Editing a minibinder against a DUF3052 domain-containing protein

The target is a bacterial DUF3052 domain-containing protein, or possibly one domain of it.

Target sequence: MPGYSGTPLIKKLGITPSMKVLLFNAPAAYFDWLITDIRPQLVKKPARETPHFVHAFVTSASQFIAIFKDLVAIYKANPTVIIWVSWYKKSAGIATDVTEDTIRNYALQHDLVDVKVCAVSDQWSGLKLVVRKELRGR

The site is a stretch of beta strands flanked by helices and loops. It is rich in lysine and arginine, with valines and acidic residues among them.

The starting minibinder has 79 residues and no reliable placement on the target: DEVDEEEVSEEFEDMAEGLKDEKARKAGYVFQRRFDRIVDNYPEENEKIRRIFRKFKRAFRKYGNRLTPEMVDRIFAEE

Backbone model:
Amino acid sequence: MPGYSGTPLIKKLGITPSMKVLLFNAPAAYFDWLITDIRPQLVKKPARETPHFVHAFVTSASQFIAIFKDLVAIYKANPTVIIWVSWYKKSAGIATDVTEDTIRNYALQHDLVDVKVCAVSDQWSGLKLVVRKELRGR
Amino acid sequence: DEVDEEEVSEEFEDMAEGLKDEKARKAGYVFQRRFDRIVDNYPEENEKIRRIFRKFKRAFRKYGNRLTPEMVDRIFAEE
């Protein structure tokens, strides 16, 4: 079904087999949504392993800001890291104070820029953040 | 004549990163969401998909930070 009417989520997110992946608050279903088993790629010791790919699920602005401190340490260690942040869609009917603009505006005040948006599931949207080109050392 | 989703995504992200104006950035995301829906729901429409992306690239090149959501809407209305 998915392979004939749409791009698989793992391709939309940009996860490749060589990437170390770090997840914050990911729903258990996340691994089902990807179909491909990425559990072998999960970072075990975040303080010792710099990820290539991060996906954070946030339910409040305060939670996002707290996680962002970890994101800063990560992207300073690896400026080519791909960062996705997910929040509840309005259609999910779940109360939240975090929106796409919450995430975008805060990231733009720092070293990140948003470059892509996609649906992650029926209830979750995602925004892709990368370090600004001039800071990536390219 | 297949649409290369990875190549299109990379071009799209490069263009999005270059848009500084708030309205222009919103226009880019309006395009992205509508384009992704067409690719997801009508993947066999290769010529139409390619035409739509080509029109957006031309609009981006011509208008840059003057791009508006209405310009994006017109691209899809023409198809």

All structures here are computed, so every effect on binding is a prediction rather than a measurement. Each step edits the working design, the best one so far. Residues belong to the binder unless marked as the target's.

1. Glu5 to His and Gly18 to Glu in helix 1 come with Tyr29 to Trp in helix 2. The old residues have no dependable contacts. So edited, the binder is predicted to bind more readily, and this becomes the working design. His5 hydrogen-bonds to target Thr7, Glu18 pairs with target Lys133, and Trp29 lies against target Arg104 while hydrogen-bonding to target Asp114. An indole suits an arginine neighbour, but any of the edits could be responsible.

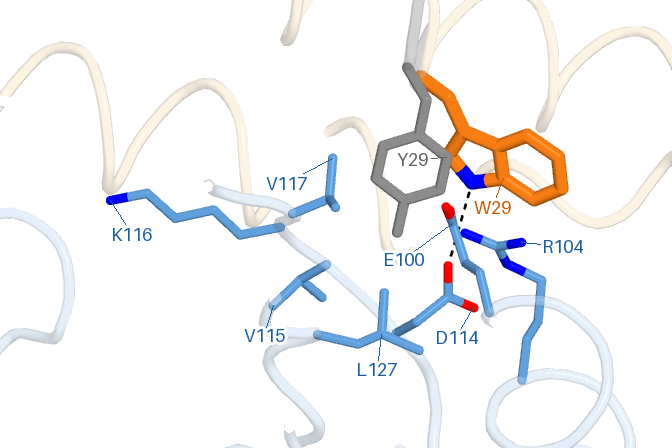
Tyr29 to Trp near target Arg104 and Asp114, with the old side chain gray, the new one orange and target residues blue. Dashes in these pictures mark polar contacts in a single prediction; the description keeps to bonds found in a majority of the models.

2. Phe12 to Leu, Arg25 to Phe and Trp29 to Gln come together. Phe12 grazes target Val115, Arg25 holds target Asp114 by a salt bridge and a backbone hydrogen bond, and Trp29 meets target Arg104 and Asp114. Under these edits, predicted binding is far worse. No reliable pose remains, plausibly because the grip around target Asp114 is dismantled.

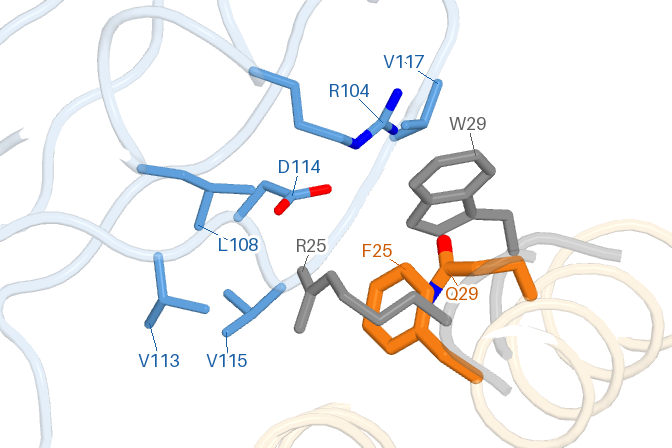
Arg25 to Phe and Trp29 to Gln near target Arg104 and Asp114.

3. Next are Glu13 to Asp, Arg25 to Ser and Asp40 to Leu. Glu13, in helix 1, rests on target Val115 and pairs with target Lys128; Arg25 pairs with target Asp114, and Asp40 with target Lys12. The computed verdict is much poorer binding. The binder loses its placement, perhaps because every edit shortens or removes a salt-bridging side chain.

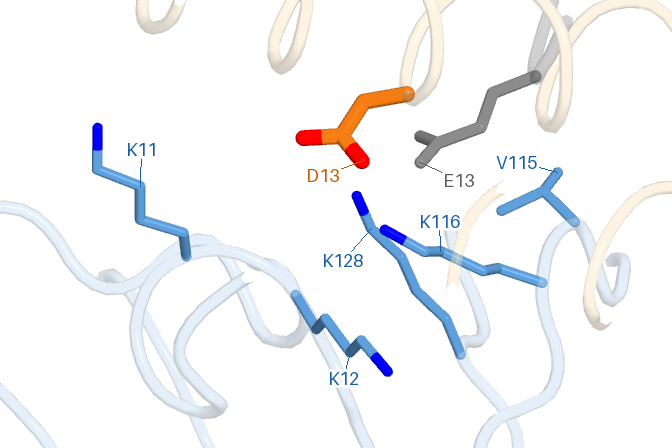
Glu13 to Asp, overlaid on the earlier pose, near target Val115 and Lys128.

4. Glu13 to Ser alone changes the contact with target Val115 and Lys128. This variant falls far behind the working design in predicted binding. With no settled pose left, Glu13 evidently matters in itself, probably for both charge and reach.

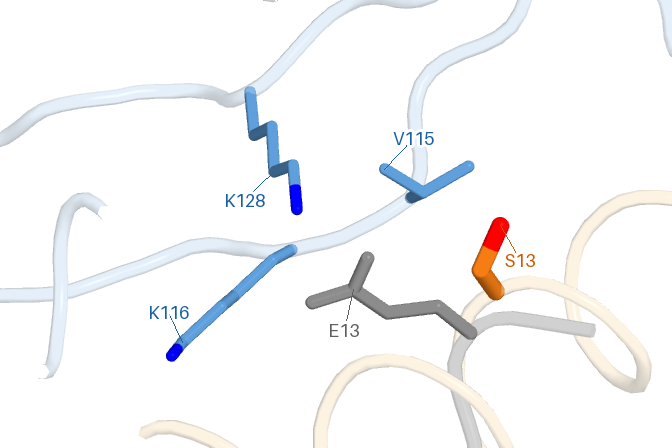
Glu13 to Ser beside target Val115, Lys116 and Lys128.

5. Arg25 to Glu and Arg33 to Glu reverse the helix 2 charges touching target Asp114 and Val117, respectively. The change sharply decreases predicted affinity. No dependable complex forms, and repulsion from target Asp114 and nearby target Glu100 is a likely reason.

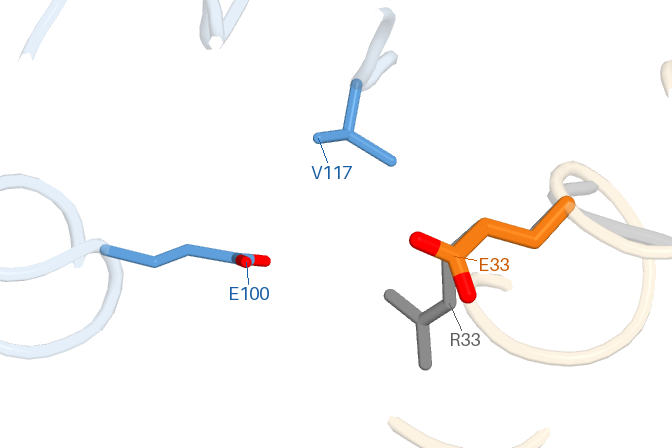
Arg33 to Glu, overlaid on the earlier pose, near target Glu100 and Val117.

6. His5 to Leu, Ser9 to Tyr and Glu13 to Tyr all fall in helix 1. His5 and Ser9 hydrogen-bond to target Thr7 and Lys116, respectively, and Glu13 pairs with target Lys128. The edits are expected to leave the binder holding far less tightly. Its position becomes uncertain; losing Glu13 could be enough, though the bulky rings may also crowd the interface.

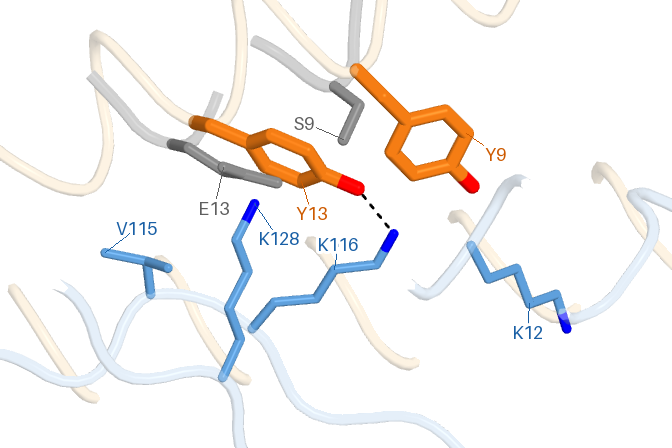
Glu13 to Tyr and Ser9 to Tyr near target Lys116 and Lys128.

7. Arg25 to Ala replaces the partner of target Asp114, and Asp36 to Pro a residue brushing target Val117. With both, the binder is predicted to bind much less readily. It finds no clear pose. Alanine cannot form the salt bridge, and proline may distort helix 2.

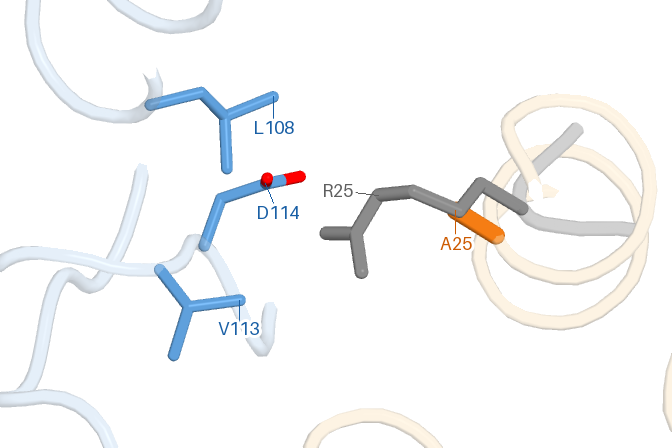
Arg25 to Ala, overlaid on the earlier pose, near target Asp114.

8. Arg33 to Lys and Asp36 to Asn both border target Val117, which Arg33 leans on and Asp36 only brushes. Under this pair, modelled binding is better, and both join the working design. Lys33 keeps the valine contact and pairs with target Glu100, while Asn36 hydrogen-bonds to the backbone of target Val117. Glu6 and Glu13 also settle against target Lys11 and Lys116, respectively. An amide can donate a hydrogen bond where a carboxylate cannot, which may help, but neither edit is isolated.

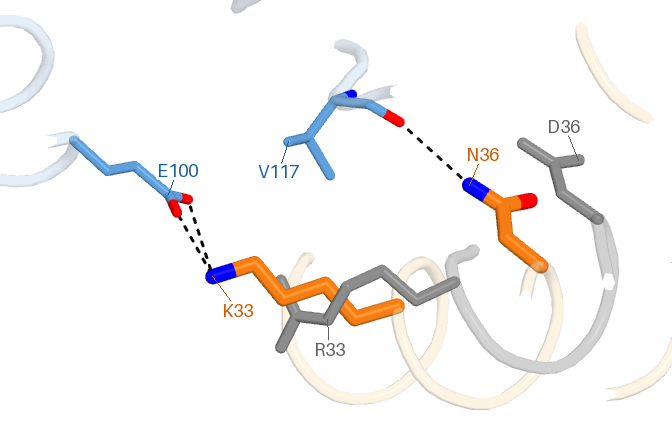
Arg33 to Lys and Asp36 to Asn beside target Glu100 and Val117.

9. Ser9 to Glu replaces the hydroxyl bonded to target Lys116. The prediction comes out as much poorer binding. Glu9 gains a salt bridge to target Lys128, but the pose shifts. Phe12 meets target Val115 and Glu13 reaches target Val113 and Lys133, while Glu13 loses its packing against target Lys116 and Lys128, and Glu6 leaves target Lys11. The longer acid seems to pull helix 1 out of register.

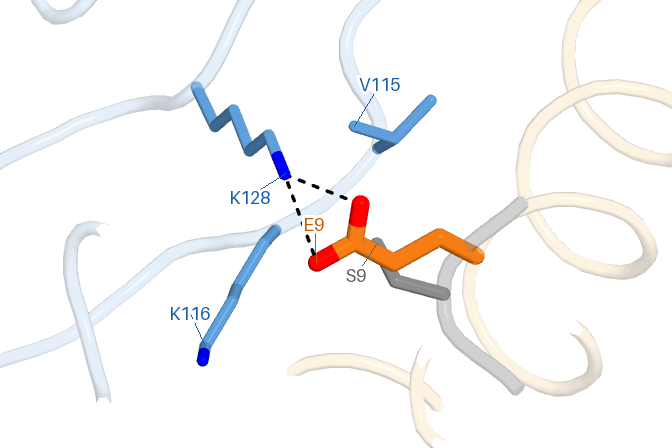
Ser9 to Glu near target Lys116 and Lys128, with the old binder overlaid on the new pose.

10. Glu17 to Asn, Lys20 to Thr and Arg25 to Lys follow. Glu17 covers target Val115 and Val130 and pairs with target Arg136; Lys20, in a loop, pairs with target Glu134, and Arg25 with target Asp114. This binder greatly underperforms the working design in modelled binding. It cannot be placed reliably, perhaps because charge pairs vanish and lysine cannot copy arginine's hydrogen-bond geometry.

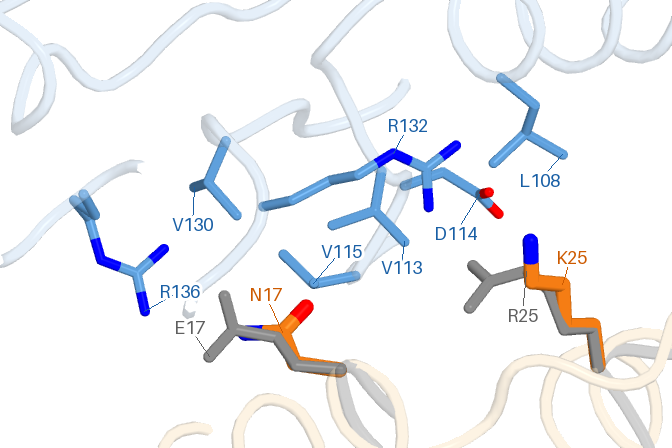
Glu17 to Asn and Arg25 to Lys, overlaid on the earlier pose, near target Asp114, Val130 and Arg136.

11. Gln32 to Arg alters a helix 2 residue that lies along target Lys116 and hydrogen-bonds to the backbone of target Val117. The change greatly decreases computed affinity. No convincing pose survives, suggesting that a longer, positive side chain fits badly beside that lysine.

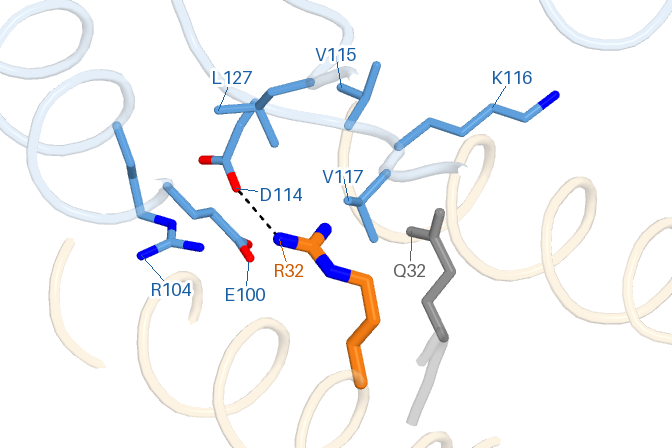
Gln32 to Arg near target Val115, Lys116 and Val117.

12. Glu6 to Trp changes a helix 1 residue resting against target Lys11. It is expected to leave the binder holding less tightly. Trp6 still touches that lysine, so the contacts do not explain the drop, though lost negative charge near a basic patch might.

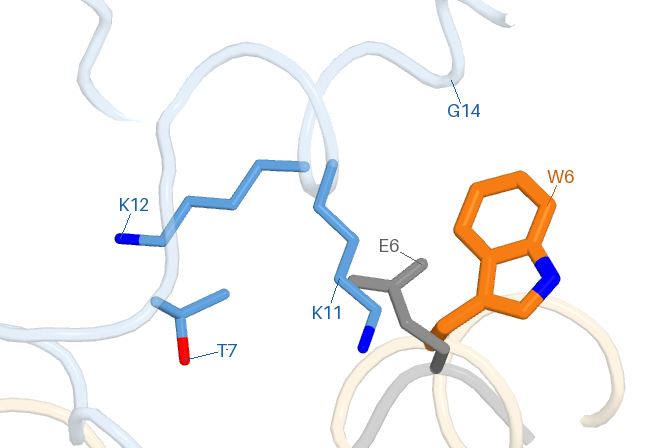
Glu6 to Trp near target Thr7, Lys11 and Lys12.

13. Ala16 to Tyr enlarges a helix 1 residue touching target Val115. The binder is now predicted to bind more readily, and the edit is kept. Tyr16 lies across target Asp114 and Val115 and hydrogen-bonds to the aspartate. Glu17 trades target Val130 for target Val113 and the backbone of target Lys133. The ring probably fills space that alanine leaves open.

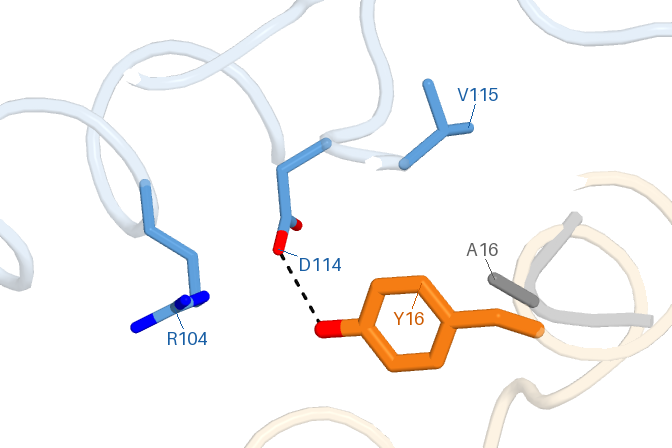
Ala16 to Tyr beside target Arg104, Asp114 and Val115.

14. Ser9 to Glu comes with Gly28 to Leu in helix 2 and Ala77 to Glu in helix 4. Only Ser9 has a steady partner, target Lys116. Under these edits, computed binding is far worse. The pose becomes undefined. Glu9 already does poorly alone, and leucine may add crowding where glycine needs little room.

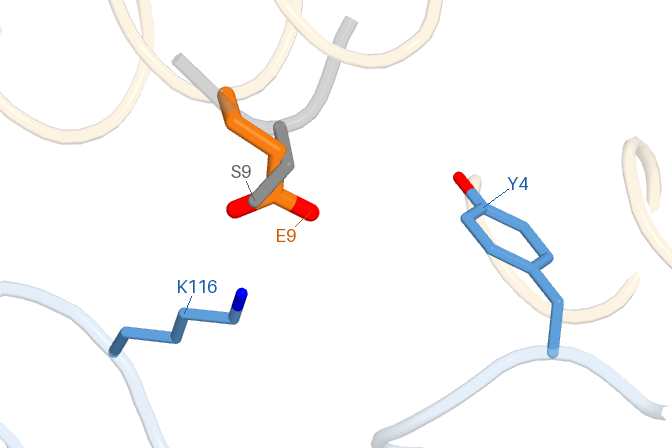
Ser9 to Glu near target Tyr4 and Lys116.

15. Glu18 to Gly and Lys33 to Arg restore starting residues, alongside Tyr63 to Leu in helix 3. Glu18 pairs with target Lys133, Lys33 meets target Glu100 and Val117, and Tyr63 has no lasting target contact. The predicted result is much poorer binding. Gly18 loses its salt bridge, while Arg33 still pairs with target Glu100 but leaves the valine. These losses, or disturbed packing within the binder, may outweigh Lys20 moving away from the like-charged target Arg132.

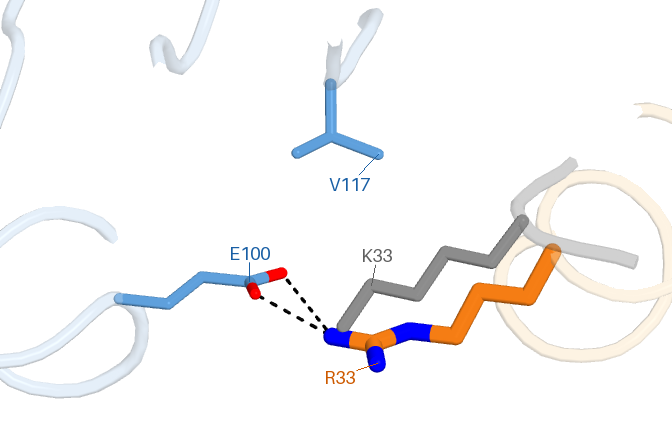
Lys33 to Arg beside target Glu100 and Val117.

16. Gln32 to Lys replaces the amide contacting target Lys116 and the backbone of target Val117. This variant trails the working design badly in predicted binding. It has no dependable placement, which again points to a poor fit for a long cation here.

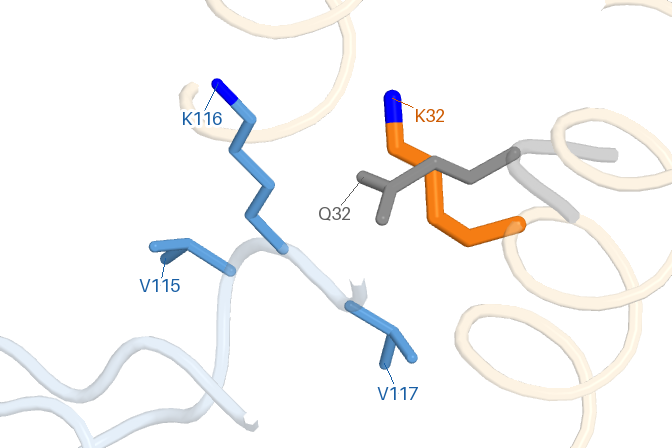
Gln32 to Lys beside target Val115, Lys116 and Val117.

17. Ser9 to Glu, Gln32 to Arg and Ala77 to Glu are combined. Ser9 and Gln32 contact target Lys116, Gln32 also bonds to target Val117, and Ala77 has no regular partner. Together they sharply lower modelled affinity. In a shifted pose, Glu9 only skims target Lys116, while Arg32 rests on it and bonds to the backbone of target Val115. His5, Glu17 and Trp29 find new packing, but Tyr16 loses target Asp114 and Glu17 loses target Val113, apparently a poor exchange.

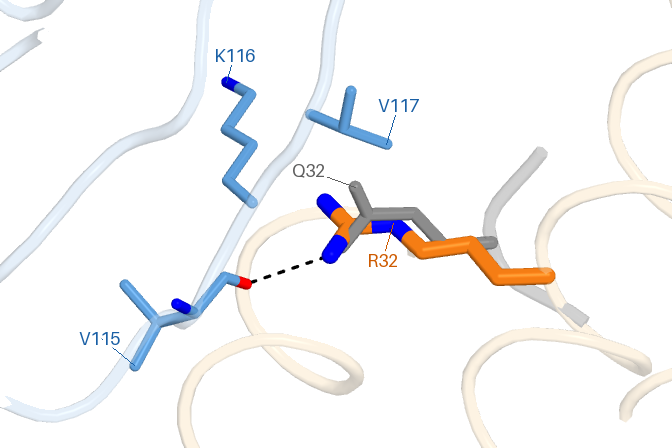
Gln32 to Arg beside target Val115, Lys116 and Val117.

18. Arg25 to Ile alone replaces the residue holding the side chain and backbone of target Asp114. The binder is expected to hold far less tightly. No reliable pose remains, presumably because isoleucine offers neither charge nor side-chain hydrogen bonds. This isolates the importance of Arg25.

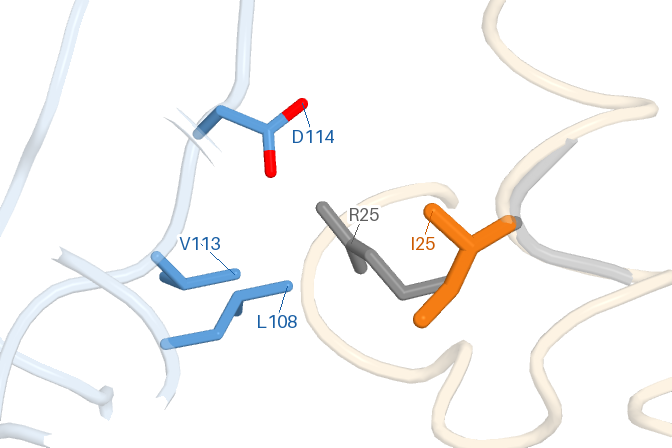
Arg25 to Ile, overlaid on the earlier pose, near target Leu108, Val113 and Asp114.

The best design is that of step 13, carrying Glu5 to His, Ala16 to Tyr, Gly18 to Glu, Tyr29 to Trp, Arg33 to Lys and Asp36 to Asn. Its interface is confidently modelled, and its predicted binding is far better than the starting design's.

Final sequence: DEVDHEEVSEEFEDMYEELKDEKARKAGWVFQKRFNRIVDNYPEENEKIRRIFRKFKRAFRKYGNRLTPEMVDRIFAEE

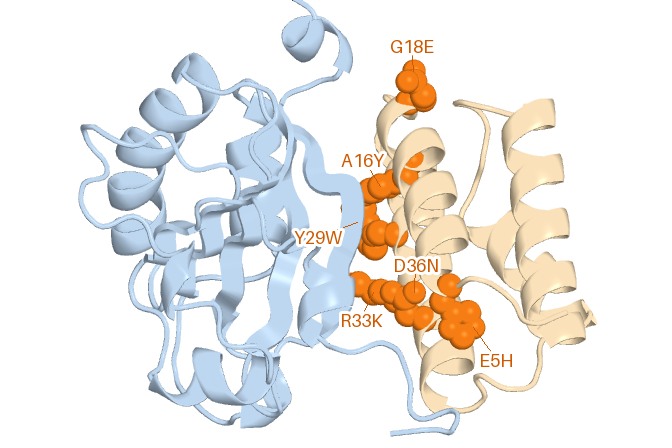
The final complex, with the target pale blue, the binder pale orange and side chains that differ from the start as orange spheres.

The predictions favor two helices laid over the target strand from Val113 to Val117. Single edits make the clearest case for arginine at 25 against target Asp114, glutamate at 13 reaching target Lys116 and Lys128, neutral glutamine at 32 on the backbone of target Val117, small serine at 9 beside target Lys116, and tyrosine at 16 over target Asp114 and Val115. Glutamate is also preferred to tryptophan at 6, by target Lys11.

Grouped edits lend less direct support to Trp29 on target Arg104 and Asn36 on the backbone of target Val117. The same holds for the surrounding charge pairs: Glu17, Glu18 and Asp40 with target Arg136, Lys133 and Lys12, and Lys20 and Lys33 with target Glu134 and Glu100, respectively.

The predictions argue against replacing Arg25, shortening Glu13, putting a positive charge at 32 or placing glutamate at 9. A new salt bridge appears to be worth little if it displaces the contacts along the target's strand.